The target is an S1C family serine protease from Micromonospora maritima.

Target sequence: MAWTDRRRRPVHALRSAATAIRVVPAATGTIDSFSAGVGGVSSSVVTVTADGADGSALGSGIVLDTDGLILTNAHVVAAGSRFSVRLADGRTASATLVGSDAAADIALLRAGDLAGLTPAVLGSDATLRVGDAVLAFGSPLGLAGTVTSGIVSALDRPVDDMTGLIQTDAAINHGNSGGALVDTAGRVVGINVAIATTGQDEGSIGLGFAIPVDTVRAVVTRLTRGEEPA

Starting nanobody (numbered sequentially, not by an antibody scheme): QVQLQESGGGLVQAGGSLRLSCAASGRTSSIVLMAWFRQTPGKEREFVAAIDPVLGNTLYADSVKGRLTISRGNAKNTVSLQMNVLKPDDTAVYYCAANTLRGGLSSEYWGQGTQVTVSS

In silico complex, binder last:
């Protein structure tokens, strides 16, 4: 792999410079060769645009099936009423809202008229441990391979009404909302959510959260229950 | 839904020490990060230090590293900024800030600020 420095180093705005013995690797989306599955994750991550009367919002999403089911955050879709997705290869499509769960911050879109979609491989967060290596994928402006690295910093972190959150020091920012947090095998273990910031920019300062993938499965099942043919 | 109140500012001679405190109230269970910023007249607000109030991890601006220490305070929902070996350049209004996460949405809250003046 072109990023052959082979070191998985947390790169995090909130981390002390003392944890970075070497200059942060040029994380140009270079995927470590730990697993072939990690190299394919960007193909399953999309940019989601929500357009409303007063402007648009951008976030990331994850392809869940070959029929155009797209997972994203509820707060991304709440910004507008017209939705579109952009794939890593540059193709675009309009999308319609299937459903959302604001309390879980999960929403589903159906993107039409796309062929050859690459669904994400979902793992399970049940086997995660603090210290496990993770990668955070996002595509907020169609920049395929927007990837940051980190570790699981905490599990089962409650924040307000949300329970079970995964905390990571992988950099997650506003554009990564709805993107994938993956293990070293490229399996999705969480869905990136809003980042902690220091107030004046939209970038990450080193605290990230993700909705556990097993929670996502339960919500997706509930939100799609009414779509099955009789 | 979060209110922040700073205290502990004042006048101090160069080389001296000061301890700022910030108390959070309201929906404090939503707080994921607390931070200190400072601002001098005519300049943009600059980051000083941040802390994860649950895990205790900290981050510092390079300009204050080794002299200023952010920590969780003794009282619930408080953070402190211990300021040592103060320089006239540290003169500023110091603001407490918090980031919250609720329903996946991040929000920012700011205190009113407390003046720190370092005389030569």
């Amino acid at each position: 792999m072109a990023w052959t420095d082979r070191r998985r180093r947390p790169v995090h705005a909130l981390r002390s410079a003392a944890t970075a013995i070497r200059v942060v690797p040029a994380a140009t989306g270079t995927i470590d060769s730990f697993s072939a599955g990690v190299g394919g994750v960007s193909s399953s991550v999309v940019t989601v645009t929500a357009d409303g009367a007063d402007g648009s919002a951008l976030g990331s999403g994850i392809v869940l099936d070959t029929d155009g089911l797209i997972l994203t955050n509820a707060h991304v879709v709440a910004a507008g009423s017209r939705f579109s997705v952009r794939l890593a290869d540059g193709r675009t499509a309009s999308a319609t809202l299937v459903g959302s769960d604001a309390a879980a911050d999960i929403a589903l879109l159906r993107a039409g008229d796309l062929a050859g979609l690459t669904p994400a491989v979902l793992g399970s967060d049940a086997t995660l441990r603090v210290g496990d290596a993770v990668l955070a994928f996002g595509s907020p402006l169609g920049l395929a391979g927007t990837v940051t690295s980190g570790i699981v910093s905490a599990l089962d972190r409650p924040v307000d009404d949300m329970t079970g959150l995964i905390q990571t020091d992988a950099a997650i920012n506003h554009g990564n909302s709805g993107g994938a947090l993956v293990d070293t095998a490229g399996r999705v273990v969480g869905i990136n959510v809003a980042i902690a910031t220091t107030g004046q920019d939209e970038g990450s300062i080193g605290l990230g959260f993700a909705i556990p993938v097993d929670t996502v499965r339960a919500v997706v099942t509930r939100l799609t229950r009414g779509e099955e043919p009789a | 839904q979060v209110q922040l109140q700073e205290s502990g500012g004042g006048l101090v001679q160069a080389g001296g020490s000061l301890r700022l405190s910030c108390a959070a109230s309201g929906r404090t269970s939503s707080i994921v990060l607390m931070a200190w910023f400072r601002q001098t007249p005519g300049k943009e607000r600059e980051f000083v230090a941040a802390i994860d109030p649950v895990l205790g991890n900290t981050l510092y601006a390079d300009s204050v590293k080794g002299r200023l220490t952010i920590s969780r305070g003794n009282a619930k929902n408080t953070v402190s900024l211990q300021m040592n070996v103060l320089k006239p350049d540290d003169t500023a209004v110091y603001y407490c800030a918090a980031n919250t996460l609720r329903g996946g949405l991040s929000s920012e809250y700011w205190g009113q600020g407390t003046q720190v003046t370092v005389s030569s």

All structures and effects described here come from computation, and none has been tested by experiment.

## Mutant 1: E108T

In the binder's CDR3, Glu108 only grazes the target's Thr197 and Gly199. If E108T is made, the binder is predicted to bind better, and this mutant becomes the current lead.

Thr108 lightly touches the target's Ala196 and Thr197, while the binder's Leu59 now rests against target Ile205. A short, neutral side chain may suit this uncharged stretch better than a carboxylate.

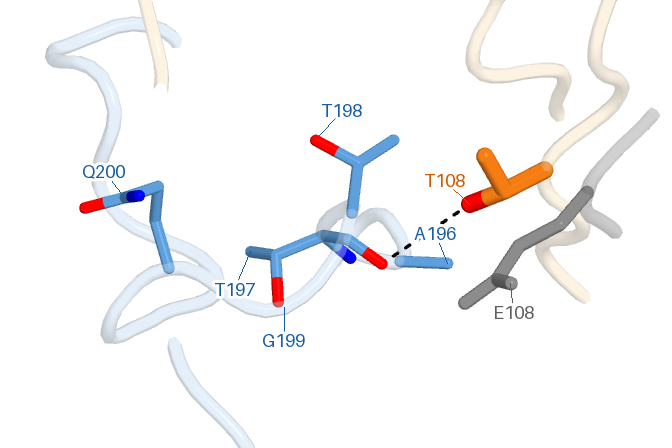
E108T near target residues Ala196 to Gln200, with the old side chain gray, the new one orange and the target blue. Dashes in these pictures mark polar contacts in a single prediction; the text goes by what most predictions agree on, which may be fewer bonds.

## Mutant 2: D52L, N99Y, L105I

Asp52 in CDR2 forms a salt bridge with the target's Arg157, hydrogen-bonds to its Gln167 and touches its Leu207. In CDR3, Asn99 hydrogen-bonds to the backbone of target Ala196, and Leu105 lies against target His75. This variant should bind far less tightly than the current lead.

No reliable pose emerges. Leucine cannot replace Asp52's polar bonds, a plausible cause, though the three mutations cannot be separated.

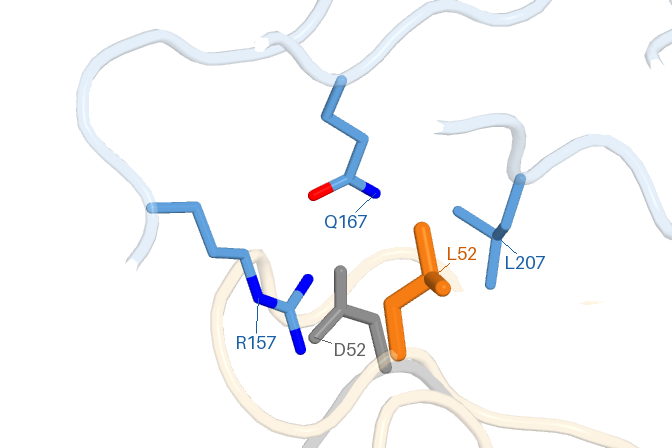
D52L laid onto the earlier pose, beside target Arg157, Gln167 and Leu207.

## Mutant 3: L33Q, V54Y, S107K

Leu33 in CDR1 contacts the target's Ile205 and Leu207, Val54 in CDR2 leans on its Arg157, and Ser107 in CDR3 has no lasting contact. With these mutations, the binder is expected to bind more tightly, so all three carry forward.

Gln33 keeps the Leu207 contact and hydrogen-bonds to the Ile205 backbone. Tyr54 covers both Arg157 and target Pro158, Lys107 brushes target Ala196, and the binder's Phe47 reaches Ile205. The added bond and broader aromatic surface may both help.

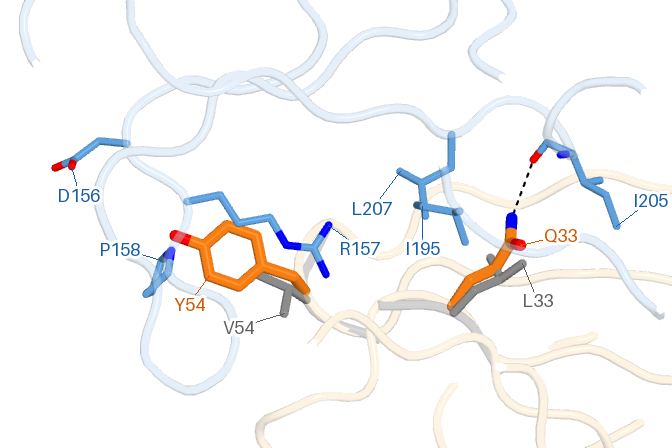
L33Q and V54Y with target Arg157, Pro158, Ile205 and Leu207.

## Mutant 4: R27L, L55Y, L101F

Arg27 in CDR1 pairs with the target's Asp160 and Asp161, and Leu55 in CDR2 touches its Ala154. Leu101 in CDR3 sits in a hydrophobic patch formed by target Val159, Val193 and Phe209. Together, the mutations are predicted to hurt binding badly.

The binder finds no convincing placement. Two salt bridges are necessarily lost, and the larger rings may crowd their sites, but no single cause is established.

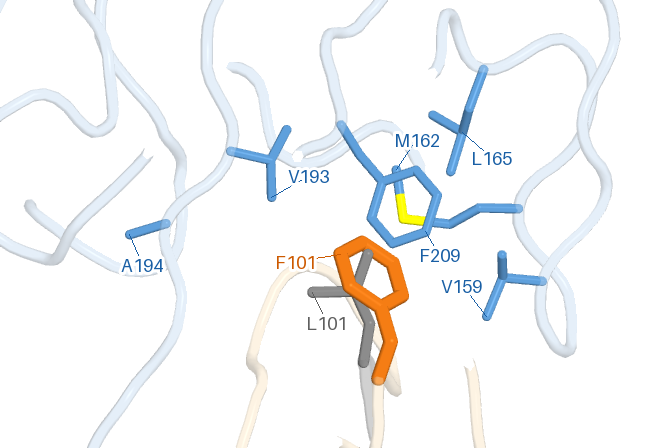
L101F among target Val159, Met162, Val193 and Phe209.

## Mutant 5: D52N, R102K

Asp52 still engages the target's Arg157 and Gln167, while Arg102 in CDR3 only skims its Asp160. Under D52N and R102K, predicted binding is far worse.

Both changes look conservative, yet the pose becomes uncertain. Asparagine keeps aspartate's shape but loses its charge. With Mutant 2, this suggests that the salt bridge to Arg157 matters, although neither mutant changes position 52 alone.

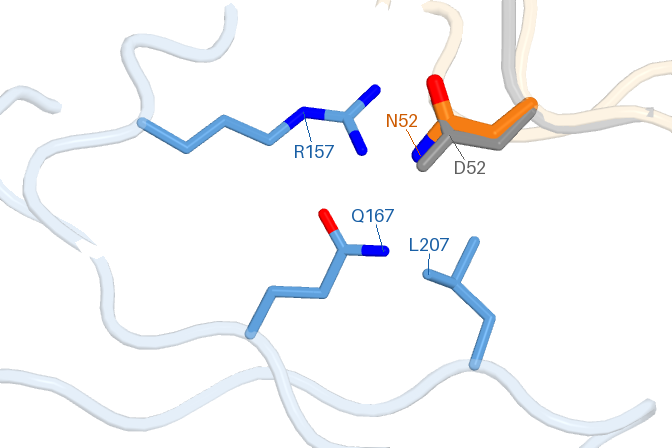
D52N laid onto the earlier pose, beside target Arg157, Gln167 and Leu207.

## Mutant 6: Y54S, L101P

Tyr54 covers the target's Arg157 and Pro158, and Leu101 fills the patch around its Val159, Val193 and Phe209. This pair sharply weakens predicted affinity.

No dependable complex results. Serine gives up the ring's surface, while proline shortens the side chain and constrains the CDR3 backbone. Either could be responsible.

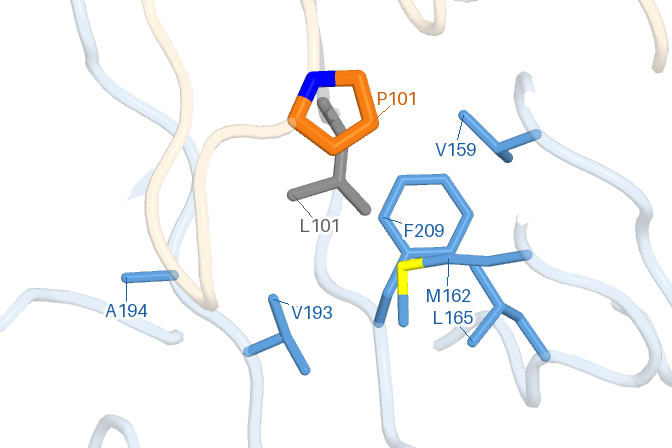
L101P laid onto the earlier pose, among target Val159, Val193 and Phe209.

## Mutant 7: S30T, Q33Y, L55F

Ser30 in CDR1 touches the target's Asp160, Gln33 engages its Ile205 backbone and Leu207, and Leu55 meets its Ala154. If these mutations are made, the binder is predicted to bind worse.

Thr30 retains its contact and Phe55 additionally reaches target Arg157, but Tyr33 keeps only Leu207, losing the hydrogen bond. The binder's Arg27, Val32 and Phe47 also lose packing against Asp160, Leu207 and Ile205, respectively. The added bulk may disturb the fit.

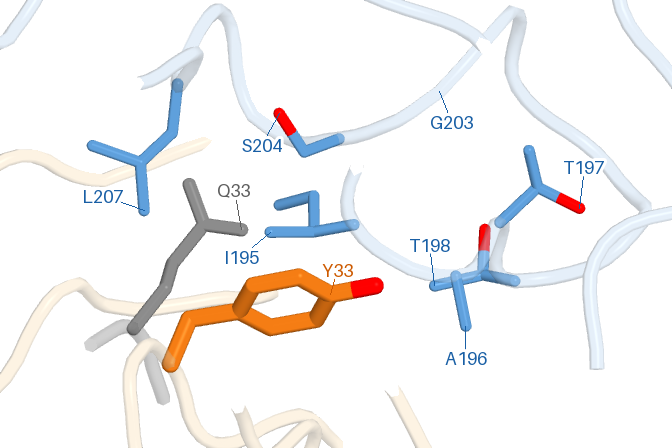
Q33Y near target Ile195, Ser204 and Leu207.

## Mutant 8: S30D

The binder's Ser30 lies directly against the target's Asp160. The S30D variant should bind far less tightly than the current lead.

Asp30 puts one negative charge beside another. The binder's Arg27 loses its packing on Asp160 and its salt bridge to target Asp161, and Ser29 loses its backbone hydrogen bond to Asp160. Repulsion from this single mutation probably displaces CDR1 from the acidic loop.

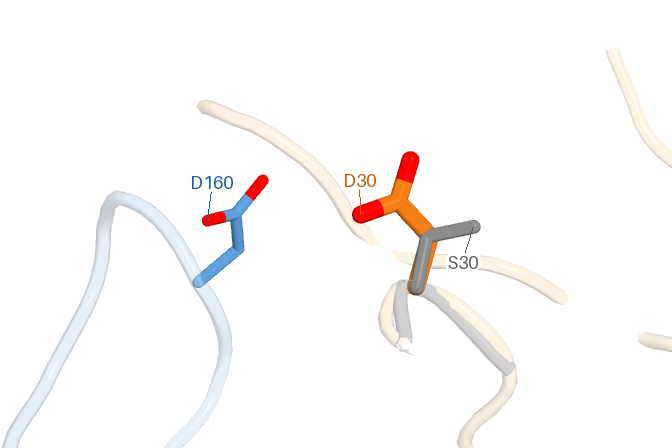
S30D beside target Asp160, with the old binder laid onto the new pose.

## Mutant 9: Y54I, L59N, L105K

Tyr54 rests on the target's Arg157 and Pro158, Leu59 in CDR2 on its Ile205, and Leu105 on its His75. With these three replaced, the binder is expected to bind much less tightly.

There is no trustworthy pose to inspect. The mutations remove an aromatic ring and turn two hydrophobic contacts polar or charged, so lost packing is a reasonable guess.

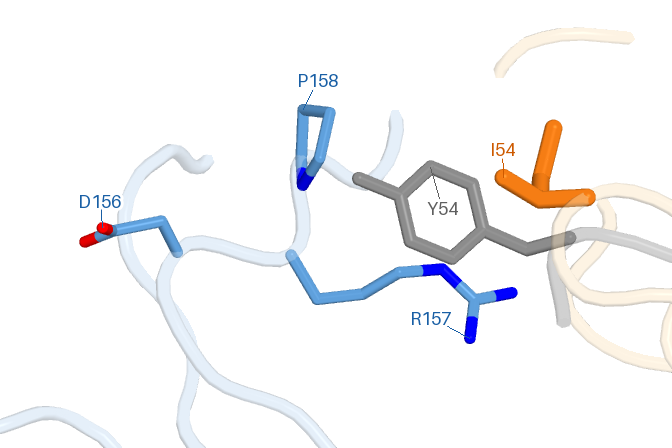
Y54I next to target Asp156, Arg157 and Pro158.

## Mutant 10: N99P, L105I

Asn99 hydrogen-bonds to the backbone of the target's Ala196, and Leu105 contacts its His75. Taken together, N99P and L105I are predicted to help binding, and both join the current lead.

Pro99 only brushes target Ile195 and Ala196, while Ile105 stays on His75. The binder's Arg102 gains a salt bridge to target Asp160, though Gln33 loses target Leu207. Proline may hold CDR3 in a favorable shape. L105I also appeared in Mutant 2, so that loss more likely arose from D52L or N99Y.

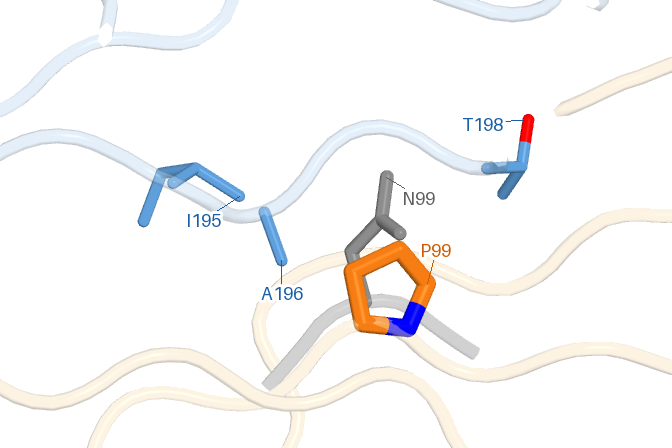
N99P beside target Ile195, Ala196 and Thr198.

## Mutant 11: Y54F, S106R

Tyr54 lies over the target's Arg157 and Pro158. Ser106 in CDR3 fits against its Ile195 and Ala196 and hydrogen-bonds to the Ala196 backbone. Under these two mutations, predicted binding is much worse.

Phe54 preserves both contacts, whereas Arg106 keeps only Ile195. This points toward S106R, which puts a long, charged side chain in largely hydrophobic surroundings, though the missing tyrosine hydroxyl could contribute.

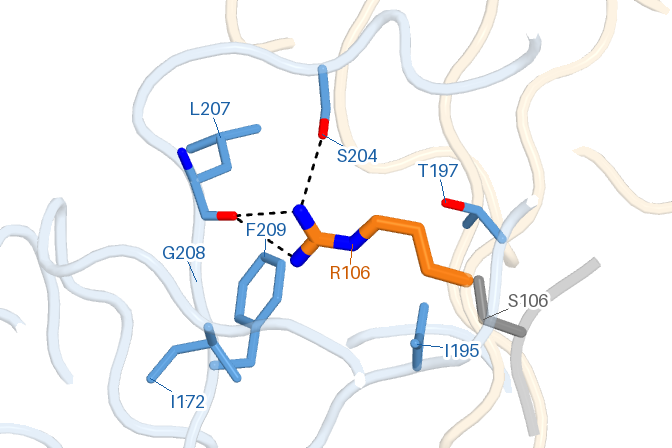
S106R among target Ile172, Ile195, Leu207 and Phe209.

## Mutant 12: L59V

The binder's Leu59 touches the target's Ile205. L59V leaves predicted affinity about as it is, and the current lead stands.

The shorter valine makes no consistent contact, so this bit of packing apparently contributes little.

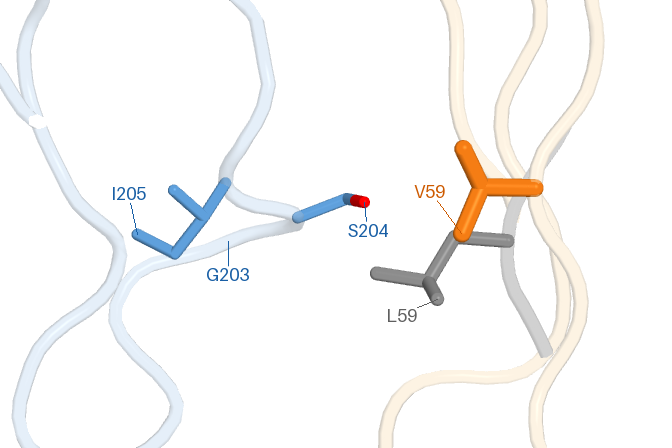
L59V near target Gly203, Ser204 and Ile205.

## Mutant 13: R27H, L55S, G104S

Arg27 forms salt bridges with the target's Asp160 and Asp161, and Leu55 covers its Ser153 and Ala154. Gly104 in CDR3 makes a backbone hydrogen bond to target His75. If all three are mutated, the binder is predicted to bind worse.

His27 touches and hydrogen-bonds to Asp160 but forms neither salt bridge, and Ser55 loses steady contact. Ser104 trades His75 for a hydrogen bond to target Asp105 and packing against Asp105 and Val193. The binder's Gln33 regains target Leu207. The gains apparently do not cover the losses.

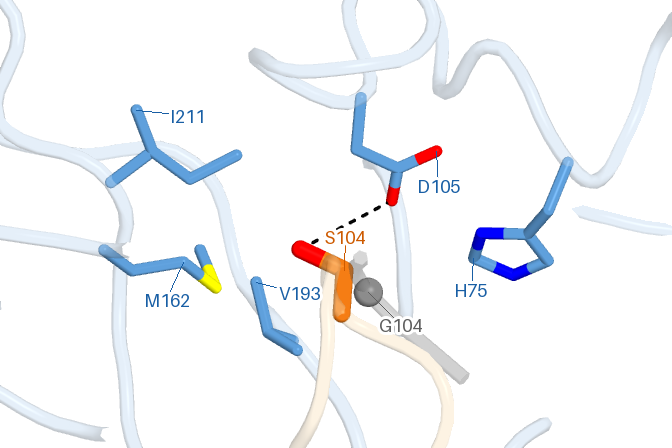
G104S among target His75, Asp105 and Val193.

## Mutant 14: S29A

Ser29 in CDR1 makes two hydrogen bonds to the target's Asp160, one of them backbone to backbone. The S29A variant should bind about as well as the current lead, and it is not carried forward.

Ala29 keeps the backbone bond, which suggests that the serine hydroxyl is dispensable.

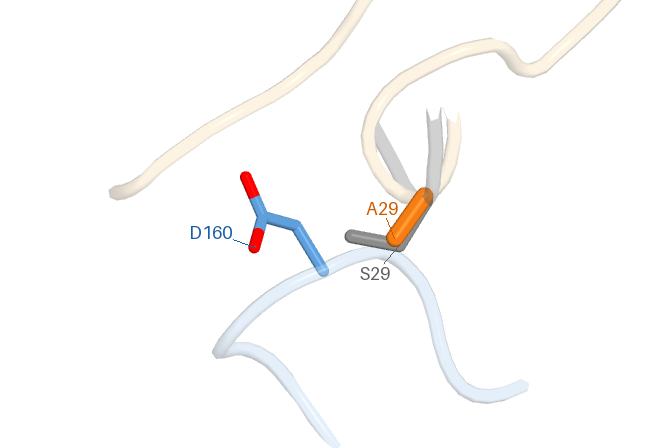
S29A beside target Asp160.

## What the target favors

The best design is Mutant 10, carrying L33Q, V54Y, N99P, L105I, S107K and E108T. It is predicted to bind far better than the starting nanobody, with moderate confidence in the modelled interface.

Final sequence: QVQLQESGGGLVQAGGSLRLSCAASGRTSSIVQMAWFRQTPGKEREFVAAIDPYLGNTLYADSVKGRLTISRGNAKNTVSLQMNVLKPDDTAVYYCAAPTLRGGISKTYWGQGTQVTVSS

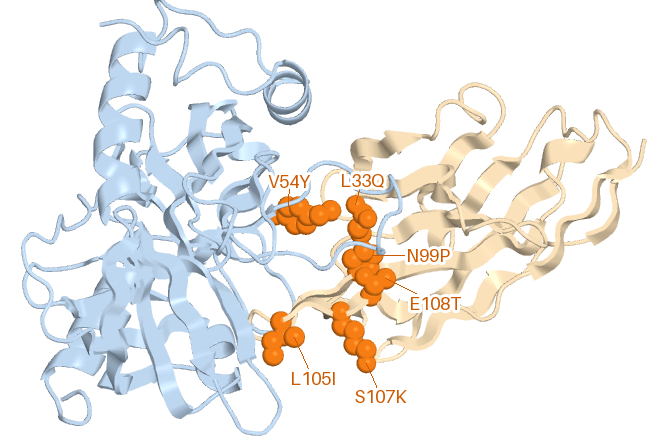
The final complex, with the target pale blue, the binder pale orange and side chains that differ from the start as orange spheres.

The predictions favor complementary charges: binder Asp52 against target Arg157, and binder Arg27 and Arg102 against the acidic loop containing Asp160 and Asp161. Nearby, binder position 30 does best small and uncharged.

They also favor well-fitted packing, with the binder's Leu101 and Val32 on the target's Val159 and Phe209 patch, Tyr54 over Arg157 and Pro158, Leu55 on Ala154, and Ile105 on His75. Along the target's Ile195 to Leu207 stretch, the preferred binder residues are Gln33, Pro99, Thr108 and a small, hydrogen-bonding Ser106. Binder positions 29 and 59 tolerate modest trimming.

The clearest thing to avoid is a negative charge beside target Asp160. Neutralizing binder Asp52 or Arg27, replacing Leu101, and adding bulk at 33 or 106 also look unfavorable, though those predictions come only from combined mutations.